Student: The target is uroporphyrinogen-III synthase from the Rhizobium/Agrobacterium group, and the binder is a 72-residue miniprotein.

Target: MRILVTRPEQSGQKTAQMLERLGHQPVLLPLAAPAHHPEEMLDRLARHEGALAVTSAVAIEGLAMLGDRLLPYLDRPLYAVGPATAKSAEKAGFRQVVASSGDGGALADTIALHHETAPILYLAGCPRAKTFEQRLTERQIPFTVCESYAMHPLVYDRDTLRRLLVDNPIDVVLLYSTQTARRFFDLPIFAEMPGLLSSPRILCLSEAIAATVPPQYRRHAQAARSADEASLLALLPRS

Starting binder: MELTSAMKQILNYVRDNKLTAEEFAKFEYDYDFGFFENEETGEVIQVDSDDDDNMGKIKKDILENFDELLSR

Predicted structure:
């Protein structure tokens, strides 16, 4: 079957490989991607002398895009929210990585124990959990935020959407996210050609995602019994 | 039950924010963006993990054992 995958590129490629092994034909249409700001991060590193803090490996990915320009900053203390983020920072070459237990409260508490004298430079994403910033504020630890990356919508021209969705009709749509589902149903091609969604099955990872499906398509919508990829893909016929 | 790193992180958030089981149940893992989100409030739970394939199962396990796990 032709199965539409709306996941971000990296995750979507993994899902596509699983679908191919199951004998289906994946169609990739990512609707969001991280947008990194490596030049802004570099400017902030040059202007702020404090220790660094990160709550996601995605911020480290953005730093790594700087290549050799990151070298002058690798001796800065870096506080990582947990072991997975710390491992990424070490791979990027940071020499003074301090890991906390994996939550923003623990990260702020760890920073407090080290008595940093300059404001912390928080290399943050958008959206993000509020816990770290709230706890820093509660503990009166000075910090400044660099918006190092954001999840940003991908927009497709009409010809691209036509080639992917019209010229070869889709049989199934997989939805993994309420935010992505809303963007999918808001694609202008569906207002222009509402018949495109009249027959495909809409397989949702959860009931919350299924609830985002517009009423006119709800009869084709089904939620997985468990909110995991294996349970979602089990709804597909075997080849 | 043995607690994974991901479970410990989520349980710490639940304790720190004094969430009831009903309030925690409103957080859904967004497999595209890689975090739990409460769509009613916009609140996000980030989990530091190499592998997010089991986050739905972890949520289910926490909810099924909520009182026991939160007393630890």
């Amino acid at each position: 079957m032709r199965i539409l995958v709306t996941r971000p590129e990296q995750s979507g490629q993994k899902t596509a490989q699983m679908l191919e092994r199951l004998g289906h034909q994946p169609v990739l249409l990512p609707l969001a991607a991280p947008a990194h700001h490596p030049e802004e991060m570099l400017d902030r590193l040059a202007r702020h002398e404090g220790a660094l803090a990160v709550t996601s490996a995605v911020a480290i990915e953005g730093l790594a895009m700087l290549g050799d320009r990151l070298l002058p900053y690798l001796d800065r203390p870096l506080y990582a929210v947990g072991p997975a983020t710390a491992k990424s920072a070490e791979k990027a070459g940071f020499r003074q990585v301090v890991a906390s237990s994996g939550d923003g409260g623990a990260l702020a508490d760890t920073i407090a124990l080290h008595h940093e004298t300059a404001p912390i430079l928080y290399l943050a994403g958008c959206p993000r959990a509020k816990t770290f910033e709230q706890r820093l504020t509660e503990r009166q630890i000075p910090f400044t935020v660099c918006e190092s990356y954001a999840m940003h919508p991908l927009v497709y021209d009409r010809d691209t959407l036509r080639r992917l969705l019209v010229d070869n009709p889709i049989d199934v749509v997989l939805l993994y996210s309420t935010q992505t589902a809303r963007r999918f149903f808001d694609l202008p091609i569906f207002a222009e050609m509402p018949g495109l969604l009249s027959s495909p099955r809409i397989l949702c990872l959860s009931e919350a995602i299924a609830a985002t499906v517009p009423p006119q398509y709800r009869r084709h919508a089904q939620a997985a019994r468990s909110a995991d990829e294996a349970s979602l893909l089990a709804l597909l016929p075997r080849s | 039950m043995e607690l994974t790193s991901a479970m410990k992180q989520i349980l710490n958030y639940v304790r720190d924010n004094k969430l009831t089981a009903e309030e925690f149940a409103k957080f859904e893992y967004d497999y595209d963006f890689g975090f739990f989100e409460n769509e009613e409030t916009g609140e996000v739970i980030q989990v530091d993990s190499d592998d997010d394939d089991n986050m739905g199962k972890i949520k289910k396990d926490i909810l099924e054992n909520f009182d026991e796990l939160l007393s630890r």

Where is the site?

Tutor: It spans target loops around Arg7, Arg128 and Tyr176, plus nearby helices. Structures and binding changes here are computed, with no measurement to confirm them. Each variant alters the incumbent, the best binder so far.

Student: What does p.Asp32Lys do?

Tutor: It comes out behind in the prediction. The binder's loop residue Asp32 forms a salt bridge with target Arg7 and a hydrogen bond with Thr180. Lysine loses both, lying against target Met151 as the pose shifts. A positive charge probably fits poorly beside arginine.

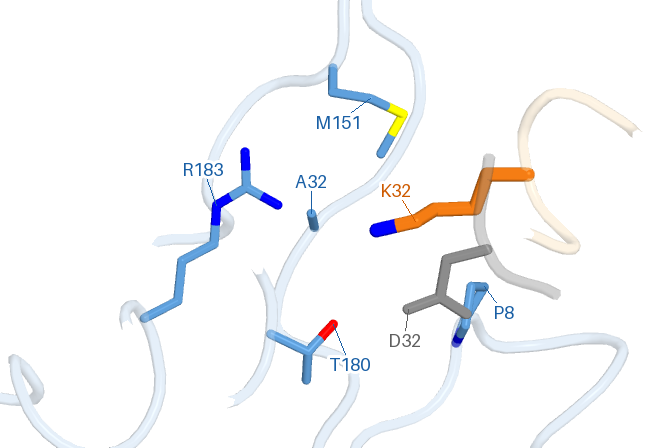
The p.Asp32Lys swap near target Pro8, Met151 and Thr180, with the old binder overlaid on the new pose (old side chain gray, new orange, target blue). Throughout, dashed lines are the polar contacts of just the one model drawn; a bond that most other predictions lack is treated as absent in the text.

Student: And p.Glu28Lys with p.Glu39Asp?

Tutor: Predicted binding is sharply reduced. Originally, binder Glu28 rests against target Ala208, while Glu39 bonds to target Thr178 and Arg182. The variant has no reliable placement, and either swap could be responsible.

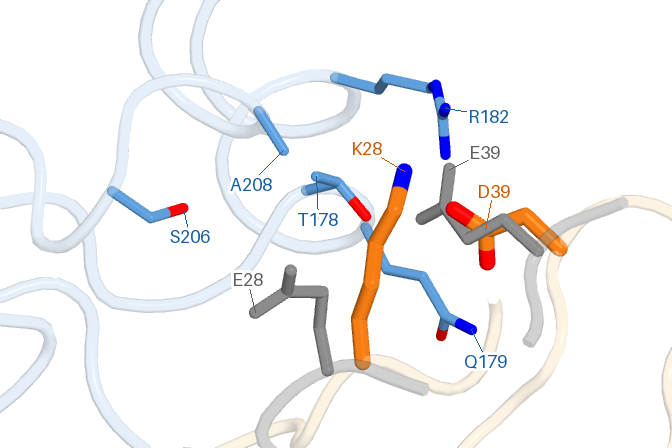
The p.Glu28Lys and p.Glu39Asp swaps with target Thr178, Arg182 and Ala208.

Student: What about p.Gln9Asn with p.Val44Asp?

Tutor: Predicted affinity decreases. Binder Asn9, in the first helix, adds hydrogen bonds to target Ser101. On the third strand, Asp44 trades valine's packing against target Arg128 for bonds to Lys130 and Thr131. But binder Asn12 loses its bond to target Asp103, and Asp32 its packing against Arg7, perhaps outweighing the gains.

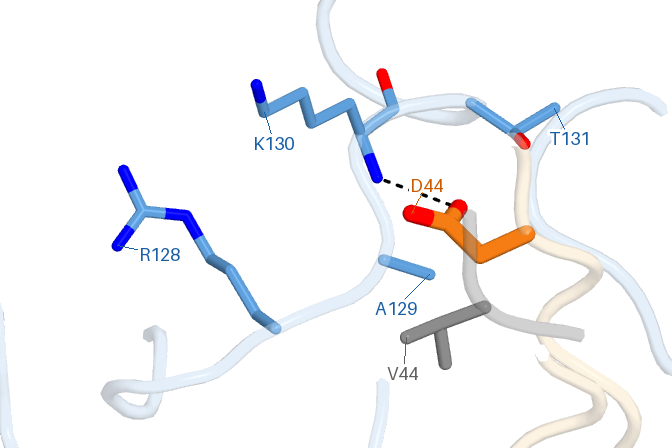
The p.Val44Asp swap beside target Arg128 through Thr131.

Student: How does p.Glu39Pro fare?

Tutor: Predicted binding is essentially unchanged. Proline gives up this loop's links to target Thr178 and Arg182, so they seem dispensable. The incumbent stays.

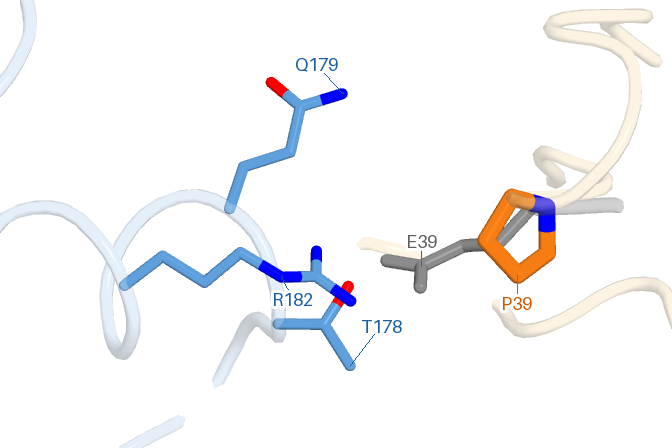
The p.Glu39Pro swap near target Thr178 and Arg182.

Student: And p.Glu39Asp with p.Gln46Lys?

Tutor: They are predicted to destabilize the complex severely. Binder Gln46 had packed against target Arg128 and bonded to Ala129's backbone; now no pose is trustworthy. Lysine might repel that arginine, but both pairs containing Asp39 fare badly, so the cause is unresolved.

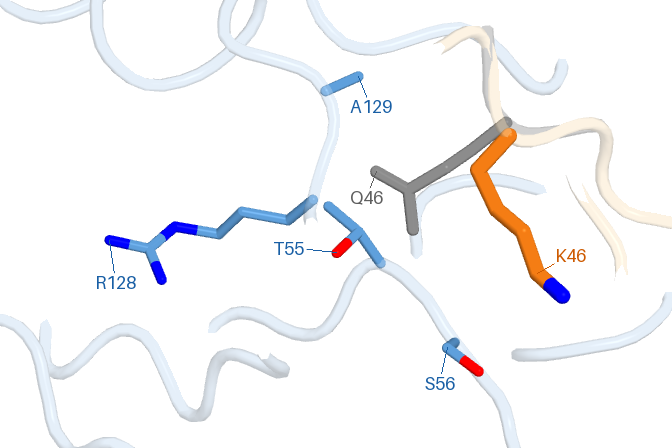
The p.Gln46Lys swap, overlaid on the earlier pose, near target Arg128 and Ala129.

Student: What happens with p.Tyr29Pro?

Tutor: Predicted affinity decreases. Binder Tyr29 has no lasting target contact, and proline only grazes target Ser177. Lacking a backbone NH, proline may distort the first strand: neighboring Asp30 loses its hydrogen bond to that serine.

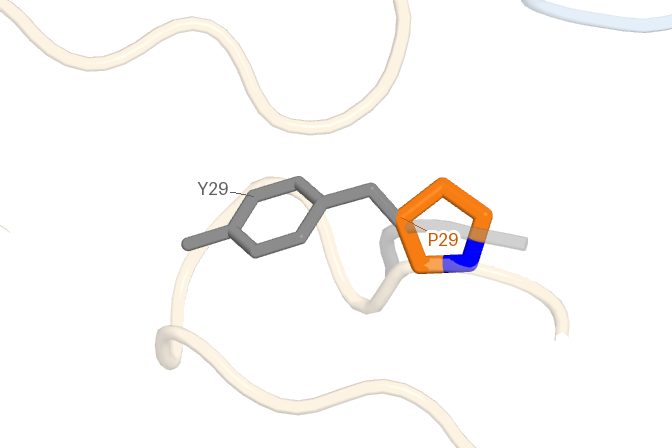
The p.Tyr29Pro swap, with no target residue near enough to draw.

Student: How about p.Asp32His with p.Phe33Trp?

Tutor: The pair comes out far behind in the prediction. It removes the acid facing target Arg7 and enlarges the ring lying against target Ala32, Met151 and Gln179. Lost charge or crowding could matter, but the pose is too uncertain to say.

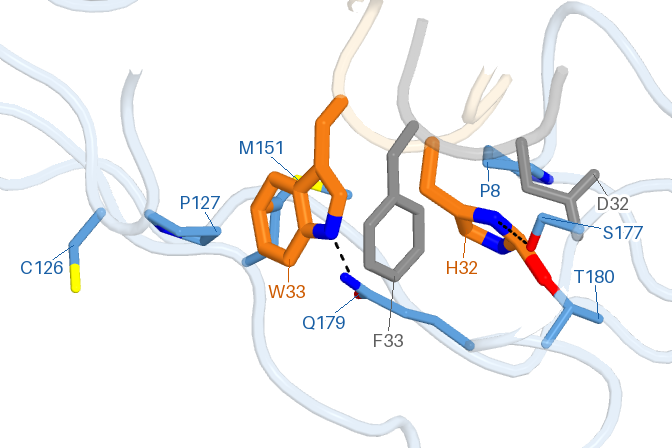
The p.Asp32His and p.Phe33Trp swaps near target Pro8, Met151 and Gln179.

Student: And p.Phe35Tyr with p.Asp52Glu?

Tutor: Predicted binding is improved, making this the incumbent. On the binder's second strand, Tyr35 keeps the ring against target Pro127 and adds a hydrogen bond to Gln179. Binder position 52 makes no persistent contact either way. The new hydroxyl is a plausible cause, though untested alone.

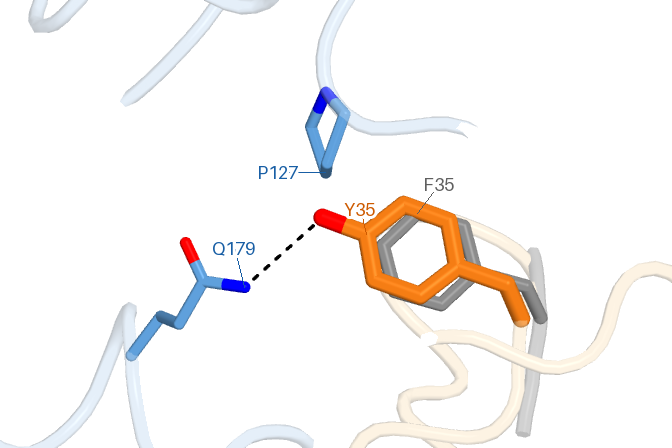
The p.Phe35Tyr swap with target Pro127 and Gln179.

Student: What does p.Glu37Phe do?

Tutor: It is predicted to stabilize the complex and is carried forward. On the same strand, a hydrogen bond to target Gln179 gives way to ring packing, and binder Asp30 now bonds to that glutamine. Covering its surface may be worth more than the original bond.

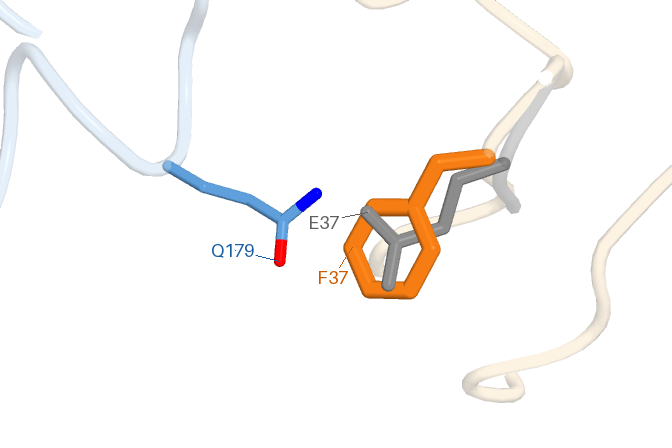
The p.Glu37Phe swap beside target Gln179.

Student: And p.Gln46Glu?

Tutor: The prediction puts it about level, so the incumbent stays. The similarly shaped glutamate keeps the contacts with target Arg128 and Ala129, and its charge brings no salt bridge.

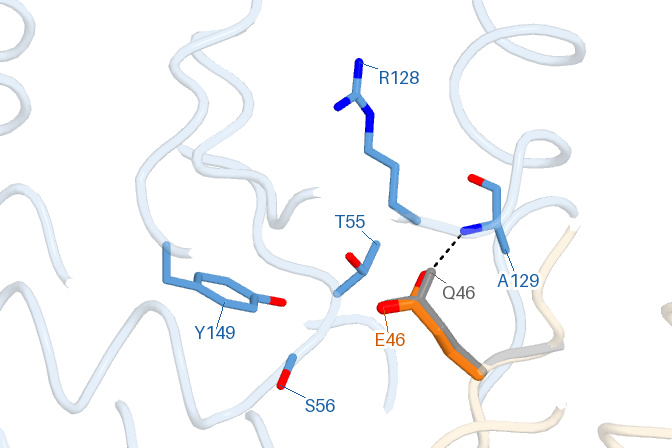
The p.Gln46Glu swap near target Arg128 and Ala129.

Student: What about p.Tyr31Met?

Tutor: Predicted affinity increases, and it becomes the incumbent. Binder Met31 loses tyrosine's hydrogen bond to target Ala227 but still packs against Tyr176 and Leu205 and bonds through its backbone to Arg7. It adds a backbone-to-backbone bond with Tyr176, suggesting that a flexible hydrophobic chain seats this loop better.

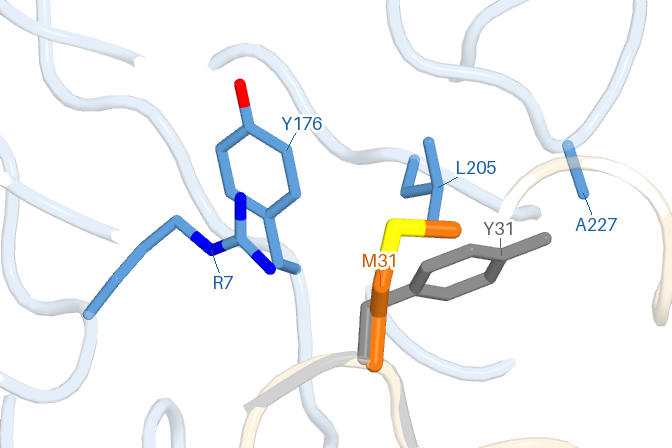
The p.Tyr31Met swap among target Arg7, Tyr176, Leu205 and Ala227.

Student: How do p.Glu28Gln and p.Asp50Glu fare?

Tutor: Predicted binding is about the same, so neither is kept. Binder Gln28 still lies against target Ala208. Glu50 forms a salt bridge with target Lys87, which aspartate only brushed, without evident benefit.

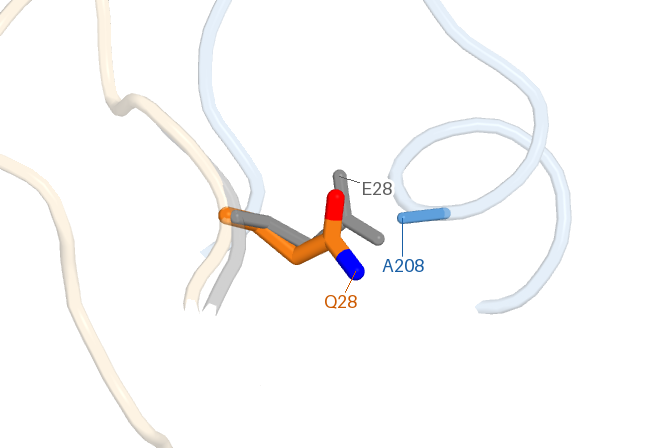
The p.Glu28Gln swap beside target Ala208.

Student: And p.Asp50Val with p.Asp53Asn?

Tutor: This variant comes out ahead in the prediction and takes over. Binder Val50 has no stable contact, while Asn53, in the third helix, keeps aspartate's contacts with target Asp228 and Glu229. Removing negative charge beside those acids may ease repulsion, though neither swap is isolated.

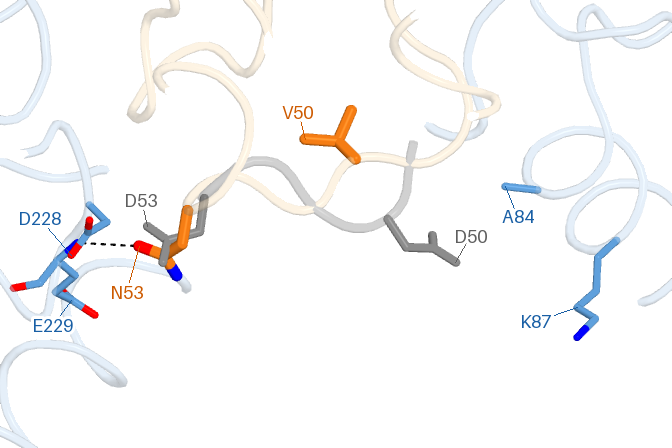
The p.Asp50Val and p.Asp53Asn swaps with target Lys87, Asp228 and Glu229.

Student: What does p.Asp32Phe do?

Tutor: Predicted affinity decreases steeply. The ring cannot replace the bonds to target Arg7 and Thr180, which likely anchor the binder. The pose shifts, leaving it against target His36, Val58 and Tyr149.

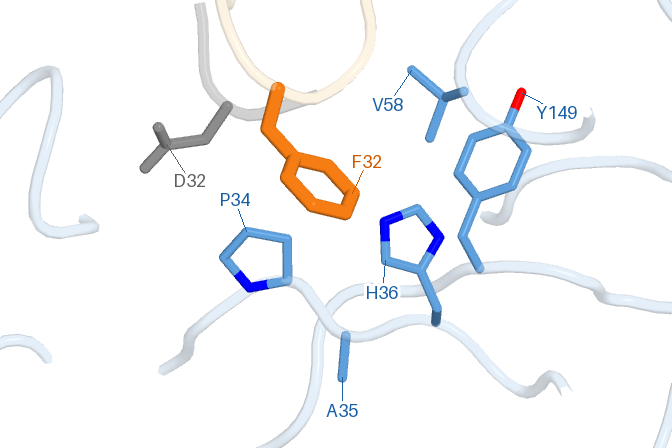
The p.Asp32Phe swap near target His36, Val58 and Tyr149, with the old binder overlaid on the new pose.

Student: And p.Asp32Glu with p.Asn53Gln?

Tutor: Predicted binding is greatly reduced. Binder Glu32 keeps the bond to target Thr180 but loses the Arg7 salt bridge, and Met31 loses both backbone bonds. Gln53 only skims target Asp228 and Glu229. Either lengthened side chain could be spoiling the fit.

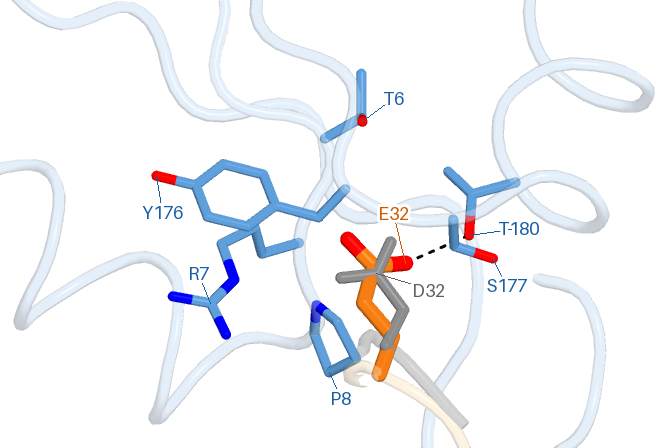
The p.Asp32Glu swap near target Arg7, Ser177 and Thr180.

Student: Which design is best overall?

Tutor: The incumbent carrying p.Tyr31Met, p.Phe35Tyr, p.Glu37Phe, p.Asp50Val, p.Asp52Glu and p.Asp53Asn comes out far ahead of the start, with a confidently predicted interface.

Final binder: MELTSAMKQILNYVRDNKLTAEEFAKFEYDMDFGYFFNEETGEVIQVDSVDENNMGKIKKDILENFDELLSR

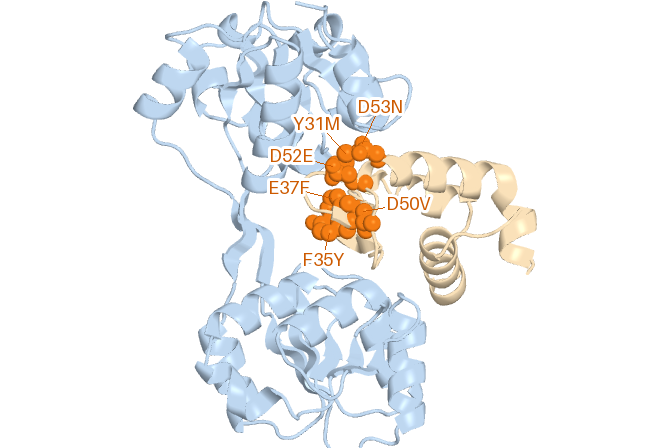
The final complex, target pale blue and binder pale orange, with changed side chains as orange spheres.

Student: So what does this target want?

Tutor: The predictions favor aspartate at binder position 32, facing target Arg7 and Thr180, and flexible, hydrophobic methionine at 31 against Tyr176 and Leu205. They favor aromatic rings at binder 33, 35 and 37 around target Gln179, probably with a hydroxyl at 35, and perhaps a short neutral amide at 53 beside the target's acids.

Binder 46 accepts glutamine or glutamate. Asp48, never varied, bonds to target Ala84 and Thr85, and Glu52 pairs with Arg7 in the final model. Salt bridges from binder 39 and 50 appear optional.

The predictions disfavor replacing binder Asp32 or putting proline at 29. Lysine at 28 or 46 and aspartate at 39 or 44 are also suspect, though seen only in pairs.